A binder for this site on the archaeal large ribosomal subunit protein eL8 faced a mixed chemical problem: it had to cover exposed nonpolar side chains on a largely helical surface while accommodating the acidic and basic residues among them.

Target sequence: MTIREVKDRSELDMAQYVKFSVPKEIMDRQLNAIEKVRKGGKIKVGVNEVTKAVERGQAKFVFIAEDVSPAEIVMHLPVVCKEKKIPFSFVSSKKELGEKSGLEVGTSAIAIMEEGDAKADLESLARQVAELK

Starting minibinder, 93 residues: SEFDRLDAEFDEVMNALENEPDGRTPANLRRYADAVERSVEALVAHRDDPEVMRREYGALRTMTYIGILLAAPVDPEQAAELRELADELDRLR

This is the structural model for those sequences.
């Protein structure tokens, strides 16, 4: 009778730490900004390094992959970023996030430490992402 | 430093948990819990050092919380041990 009773459990599980949906246009801009930072700024890679950067107040922006398993590894990042008032957003896959960060392998999260030439891009993205929440 | 060595251990275990199929094994969860325990001991030994506390407390508390979340569905006893360590950290605030 009700659509609520036929809820897709896999859809629920995949969305738990993904706090908002990122439109393709914004997704593309995020990936381009990350690539700019890789060339002229500084990025920390990996959940442990990102967590430390956020807790120490050194991160300027955090990007989290949407396909992390187990999800528990990254579930804290939206919470701690919000507490530290650090913008955060999502990228569709660990593979793509790693590639744009200059890695040969995927990664679950990155932290922008120094924006380089992407400062205006990241400031604009922070405002756009805030509207998605 | 001792915190740098512990960070390297956390990085290694976290990589296994993220990137190995079925990486959430009892062995990897135990390695994680052991790293938390050693890190708490090191932090307690430096509790009167404001710079160490500023640099290490928040991250360690968060990493302990991740451990509880990872362990709870698989090994509730280990999650309880990690909760004890989180309580010890709370007493340092």
């Amino acid at each position: 009778m009700t659509i609520r009773e036929v809820k897709d459990r896999s859809e629920l599980d995949m969305a738990q730490y993904v706090k908002f949906s990122v439109p393709k246009e914004i997704m593309d801009r995020q990936l381009n900004a990350i690539e700019k930072v890789r060339k002229g700024g500084k990025i920390k890679v990996g959940v442990n390094e990102v967590t430390k950067a956020v807790e120490r107040g050194q991160a300027k922006f955090v990007f989290i992959a949407e396909d992390v398993s187990p999800a528990e590894i990254v579930m804290h990042l939206p919470v701690v970023c919000k507490e530290k008032k650090i913008p955060f957003s999502f990228v569709s896959s660990k593979k793509e996030l790693g590639e744009k960060s200059g890695l040969e392998v995927g990664t679950s999260a990155i932290a922008i430490m120094e924006e380089g030439d992407a400062k205006a891009d990241l400031e604009s993205l922070a405002r756009q992402v805030a509207e998605l929440k | 430093s001792e915190f740098d060595r512990l960070d390297a251990e956390f990085d290694e275990v976290m990589n296994a948990l993220e990137n190995e199929p079925d990486g959430r094994t009892p062995a990897n969860l135990r390695r994680y819990a052991d790293a938390v325990e050693r890190s708490v001991e090191a932090l307690v030994a430096h509790r009167d050092d404001p710079e160490v506390m500023r640099r290490e407390y928040g991250a360690l508390r968060t990493m302990t919380y991740i451990g509880i979340l990872l362990a709870a569905p698989v090994d509730p006893e280990q999650a309880a041990e990690l909760r004890e360590l989180a309580d010890e950290l709370d007493r340092l605030r």

Every structure and outcome described here was computed, and none was measured. Initially, binder helix 1 lay against the target's Asn48, Lys52 and Ile73, while helix 3 ran from target Arg56 past His76 to Pro70. Each round modified the working design, the best obtained up to that point.

## Round 1: Pro73Lys

Pro73Lys left the ranking essentially unchanged. This binder loop proline had only grazed target Glu72, and lysine, despite its complementary charge, found no lasting partner.

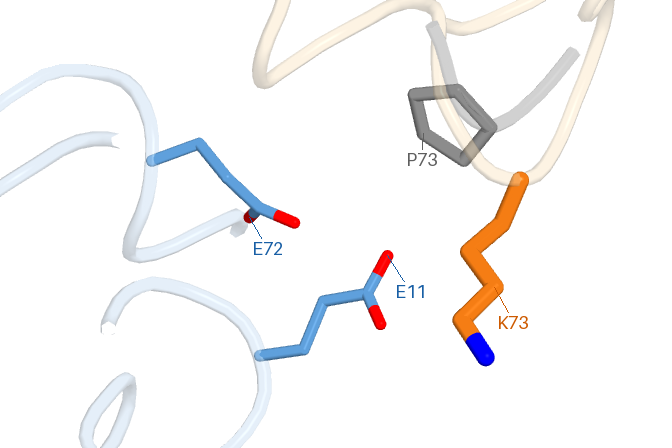
Pro73Lys with target Glu11 and Glu72; the old side chain is gray, the new one orange and target residues blue. In every panel, a dashed line is a polar contact in that particular model; the text follows the consensus of the predictions, so the two can differ.

## Round 2: Leu69Lys and Leu70His

Together, Leu69Lys and Leu70His in helix 3 gave a far poorer predicted binder. Lys69 kept the contact with target Glu72 and hydrogen-bonded to the backbone of Val6 and Lys7, but His70 lost leucine's packing on target Pro70 and Glu72. Other contacts, including binder Arg24's salt bridge, also disappeared. Losing nonpolar cover may have unsettled the interface, although neither replacement was isolated.

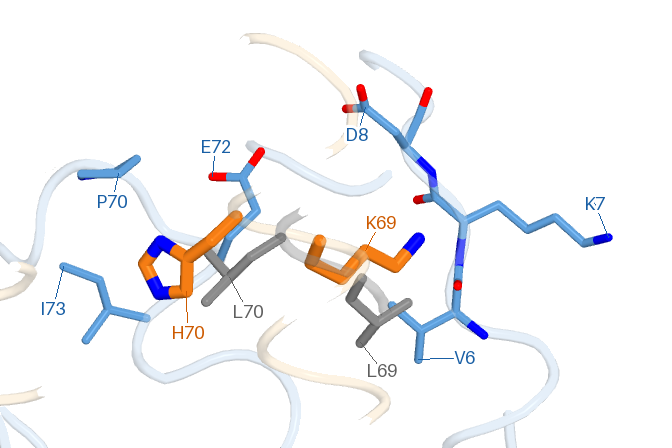
Leu69Lys and Leu70His with target Val6, Lys7, Pro70, Glu72 and Ile73.

## Round 3: Met14Ile

Met14Ile ranked higher and entered the working design. Methionine in helix 1 had packed against target Ile73, whereas the shorter, branched isoleucine only brushed Ile73 and Asn48. Binder Asp7 also lost its backbone hydrogen bond to target Asn48, so the contacts did not explain the gain.

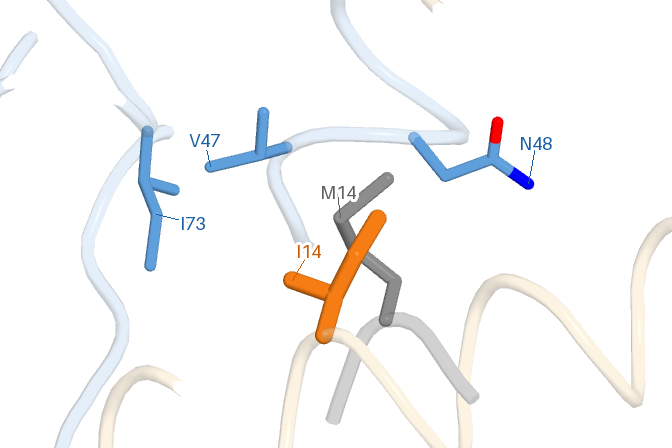
Met14Ile with target Val47, Asn48 and Ile73.

## Round 4: Thr62Ala

Thr62Ala made little difference to predicted binding. The helix 3 threonine had rested on target Thr51 and His76 and hydrogen-bonded to Glu55. Alanine scarcely reached them, suggesting that these interactions were dispensable.

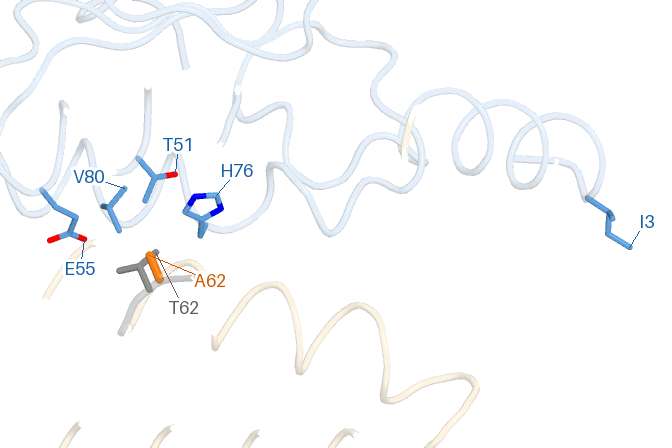
Thr62Ala with target Thr51, Glu55 and His76.

## Round 5: Ile14Leu

With Ile14Leu, the design ranked about level. Leucine packed more fully against target Asn48 and Ile73 than its isomer had, but closer contact brought no advantage, and Ile14 stayed.

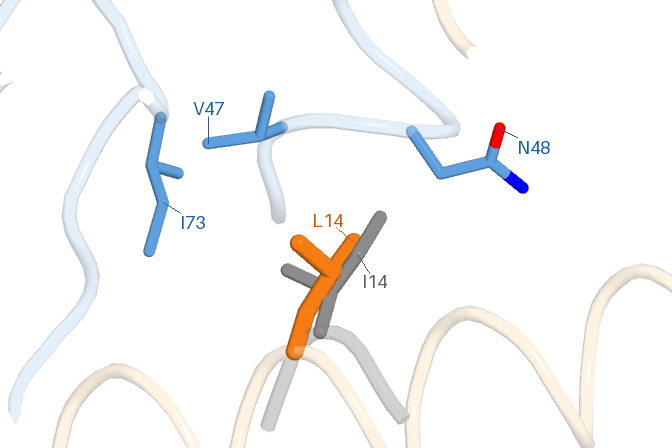
Ile14Leu with target Val47, Asn48 and Ile73.

## Round 6: Arg24Ala and Thr62Ser

Arg24Ala with Thr62Ser was predicted neither to stabilize nor to destabilize the complex. Alanine removed the binder loop's salt bridge to target Glu72, while serine preserved the hydrogen bond to Glu55 without threonine's packing. Exposed salt bridges often contribute little because water competes for both charges.

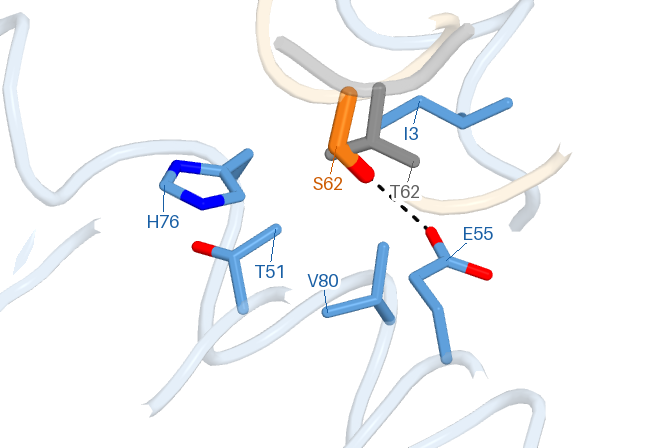
Thr62Ser with target Thr51, Glu55 and His76.

## Round 7: Arg55Ser and Tyr65Leu

The helix 3 replacements Arg55Ser and Tyr65Leu ranked alongside the working design. Serine removed a positive charge near target Arg56 and kept the backbone hydrogen bond to it, which required no particular side chain. Leucine exchanged tyrosine's contact with target Lys7 for Met1 and Ile3.

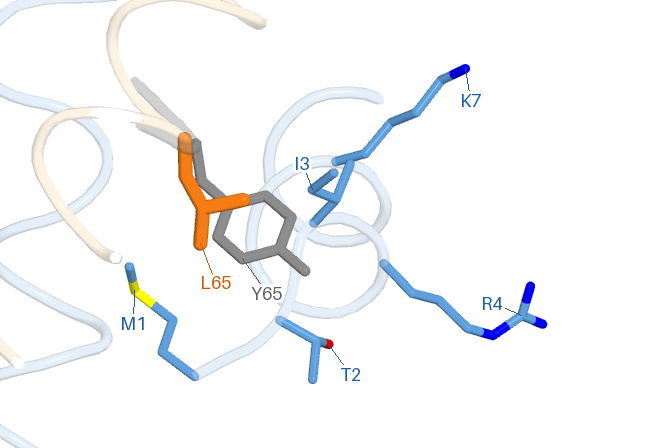
Tyr65Leu with target Met1, Ile3 and Lys7.

## Round 8: Asp7Gln and Arg24Tyr

Combining Asp7Gln and Arg24Tyr was predicted to destabilize the complex greatly. In helix 1, glutamine traded the salt bridge with target Lys52 for hydrogen bonds to Asn48 and Lys52. Tyrosine lay against target Pro70, without arginine's bridge to Glu72. Since round 6 had tolerated losing that bridge, tyrosine's bulk, the neutralized position 7 or their combination seemed likelier causes.

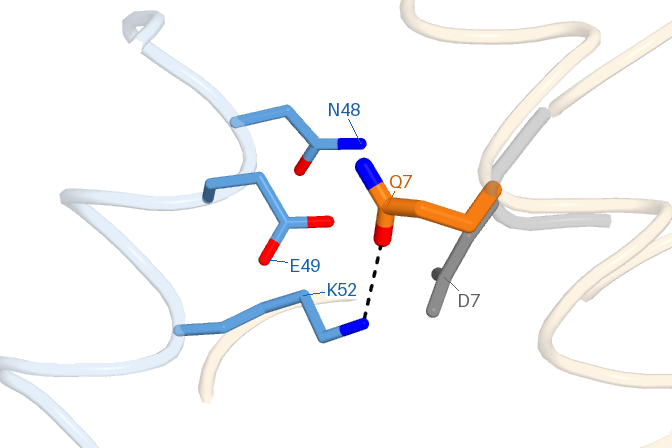
Asp7Gln with target Asn48, Glu49 and Lys52.

## Round 9: Leu69Tyr and Arg83Trp

Leu69Tyr and Arg83Trp produced a comparable predicted binder. Tyrosine touched target Glu72 and Met75 as leucine had, and tryptophan in helix 4 reached Lys7, where arginine had made no persistent contact. The added aromatic surface brought no evident benefit.

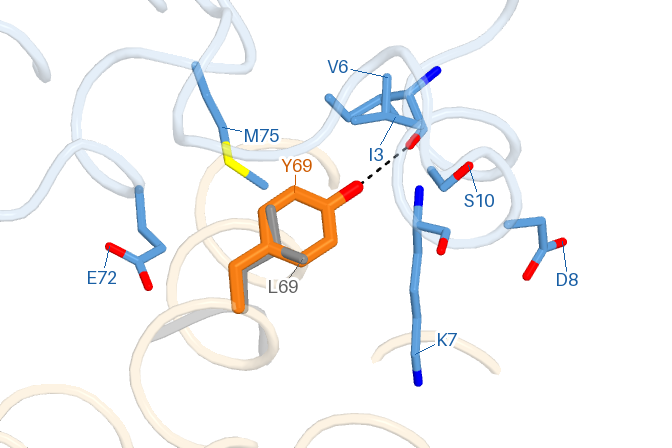
Leu69Tyr with target Lys7, Glu72 and Met75.

## Round 10: Ile66Asn

The ranking held steady after Ile66Asn. Asparagine maintained this helix 3 position's contact with target His76 and added a hydrogen bond to the Glu72 backbone, so a large hydrophobic group appeared unnecessary there.

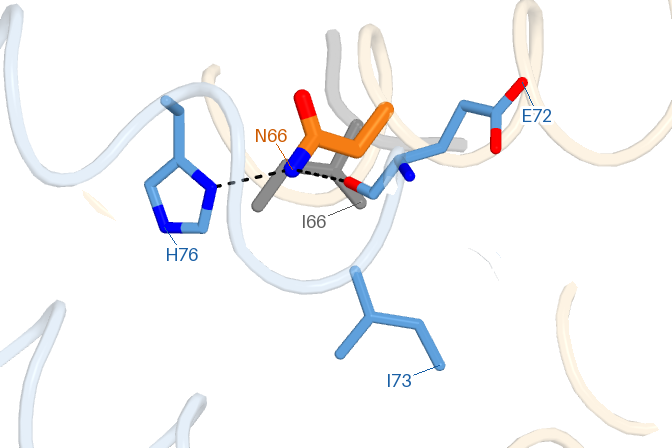
Ile66Asn with target Glu72, Ile73 and His76.

## Round 11: Glu56Asp

Glu56Asp had no appreciable effect on predicted stability. Although shorter by a methylene group, aspartate still formed the salt bridge from helix 3 to target Arg56.

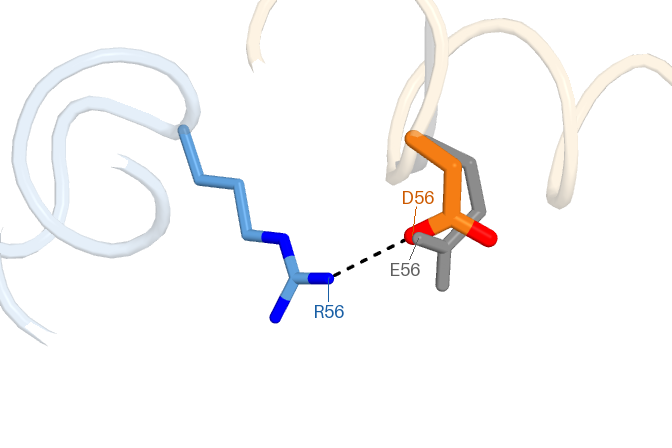
Glu56Asp with target Arg56.

## Round 12: Gly58His and Arg93Trp

A design carrying Gly58His and Arg93Trp ranked much as before. Histidine in helix 3 leaned on target Glu55, which glycine had hardly reached, while the binder's terminal residue made no stable contact in either form.

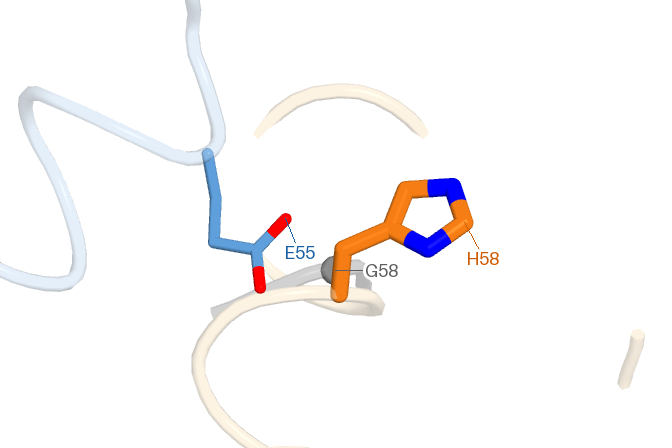
Gly58His with target Glu55.

## Round 13: Arg61Met

Predicted binding was about the same with Arg61Met. The replacement removed a helix 3 positive charge near target Arg4, which then paired with binder Asp90. Methionine itself found no steady partner, and the seemingly better charge arrangement went unrewarded.

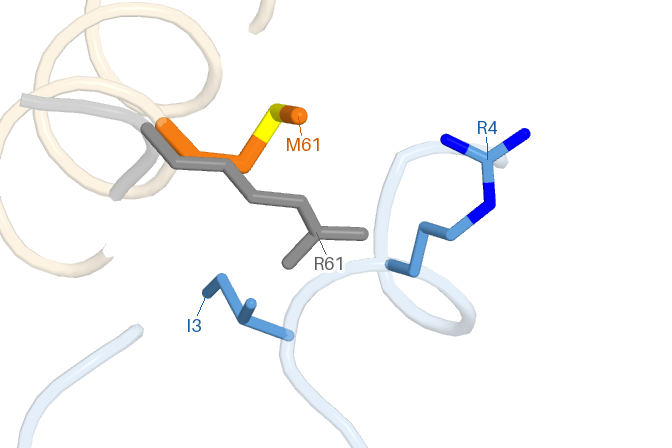
Arg61Met with target Ile3 and Arg4.

## Round 14: Phe10Leu and Ile66Ala

Phe10Leu with Ile66Ala yielded a better predicted binder, and both joined Ile14 in the working design. Phenylalanine in helix 1 had packed against target Asn48, and isoleucine against His76; their smaller successors made only glancing contact. Meanwhile, binder Ile14 settled onto target Val47, and binder Arg24 onto target Pro70. Reduced bulk may have let the helices seat better, but neither replacement could be credited alone.

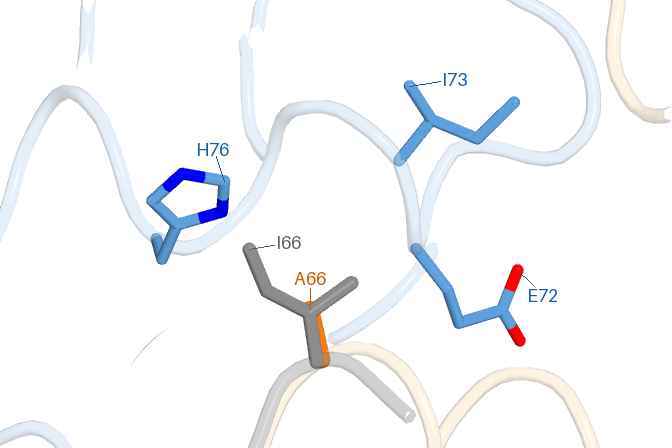
Ile66Ala with target Glu72, Ile73 and His76.

## Round 15: Arg55Pro and Leu69Met

Arg55Pro and Leu69Met ranked lower than the new working design. Proline retained the backbone hydrogen bond to target Arg56 but, lacking an amide hydrogen, may have strained helix 3. Methionine stayed on target Glu72 and exchanged Val6 and Lys7 for Met75. Binder Ile14 and Asn19 also lost their respective contacts with target Val47 and Lys94.

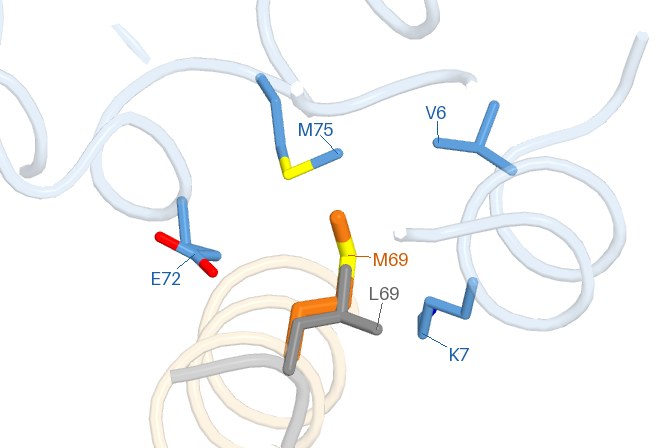
Leu69Met with target Val6, Lys7, Glu72 and Met75.

## Round 16: Leu17Tyr and Arg24Leu

The pair Leu17Tyr and Arg24Leu was predicted to destabilize the complex. Tyrosine in helix 1 pressed on target Ile73, which leucine had only skimmed, and Leu24 kept Pro70 but lost the Glu72 salt bridge. Binder Ile14 left target Val47, and binder Glu18 left Ile73 and Lys94, suggesting that the larger ring might have displaced its neighbours.

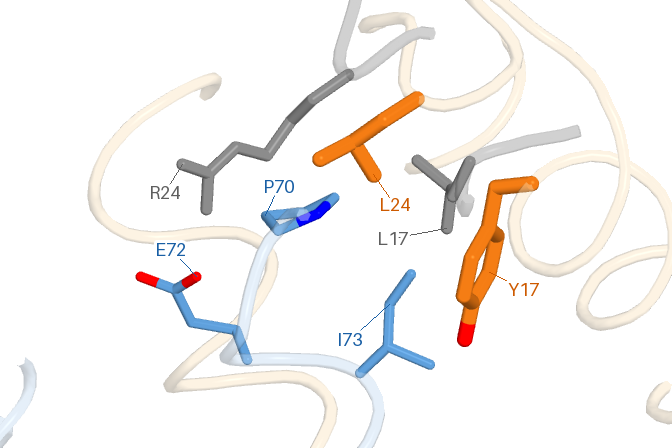
Leu17Tyr and Arg24Leu with target Pro70, Glu72 and Ile73.

## Round 17: Glu18Met and Tyr65Asn

Glu18Met and Tyr65Asn together scarcely moved the ranking. Methionine in helix 1 gave up the salt bridge to target Lys94 and packed against Val68, Ile73, Lys94 and Ser108. Asparagine lost tyrosine's contact with target Ile3.

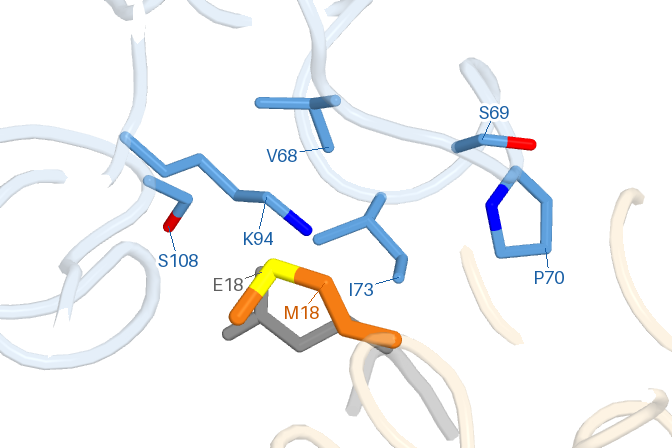
Glu18Met with target Val68, Ile73, Lys94 and Ser108.

## Round 18: Glu18Met

On its own, Glu18Met gave an equivalent predicted binder. Packing against target Ile73, Lys94 and Ser108 perhaps offset the loss of the salt bridge and of binder Asn19's hydrogen bond to Lys94. Comparison with round 17 implied that binder Tyr65 contributed little.

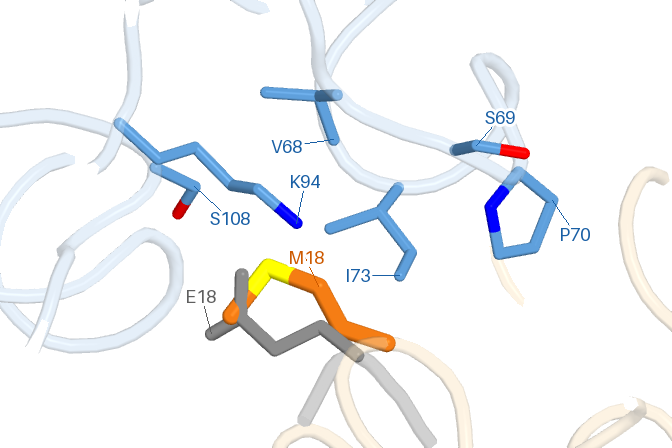
Glu18Met with target Ile73, Lys94 and Ser108.

## Round 19: Asp7Gln and Leu69Gly

Asp7Gln with Leu69Gly ranked on a par with the working design. Glutamine replaced the salt bridge to target Lys52 with hydrogen bonds to Glu49 and Lys52, and binder Glu56 took over pairing with that lysine. Glycine surrendered leucine's packing on target Val6, Lys7 and Glu72. This tolerance pointed toward Leu70His in round 2 and Arg24Tyr in round 8, although the backgrounds differed.

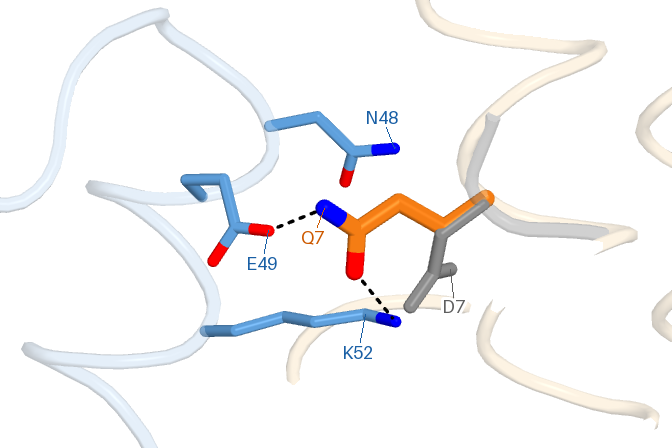
Asp7Gln with target Asn48, Glu49 and Lys52.

## The final design

The best design came from round 14 and carried Phe10Leu, Met14Ile and Ile66Ala. It ranked far higher than the start, and its interface was predicted with confidence.

Final sequence: SEFDRLDAELDEVINALENEPDGRTPANLRRYADAVERSVEALVAHRDDPEVMRREYGALRTMTYAGILLAAPVDPEQAAELRELADELDRLR

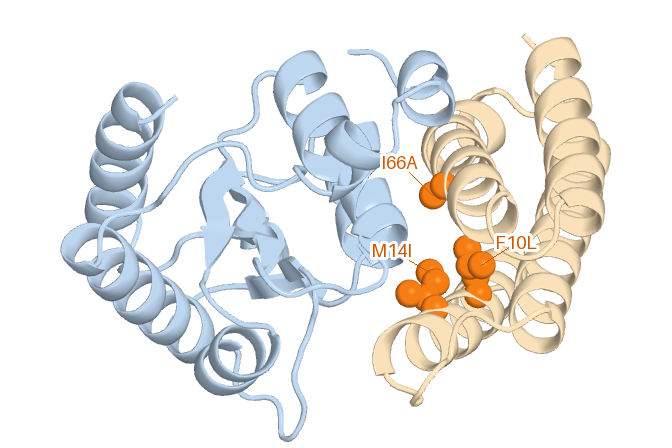
The final complex, with the target pale blue, the binder pale orange and the side chains changed by Phe10Leu, Met14Ile and Ile66Ala as orange spheres.

The modelled interface rested on nonpolar contacts from binder Ile14 to target Val47, Ala59 and Met63 to target Thr51, and Leu70 to target Pro70, Glu72 and Ile73. Around them, binder Asp7, Glu18, Arg24 and Glu56 paired with target Lys52, Lys94, Glu72 and Arg56, respectively, although the charges at 7, 18 and 24 could each be lost in some variant without evident cost.

The predictions favored modest bulk: isoleucine or leucine at binder position 14, leucine at 10 together with alanine at 66, and probably a retained leucine at 70. Either acid served at 56, and positions 62, 65 and 69 accepted varied side chains. They disfavored lysine at 69 with histidine at 70, and designs containing proline at 55, tyrosine at 17, or tyrosine or leucine at 24, though each of these warnings rested on paired replacements.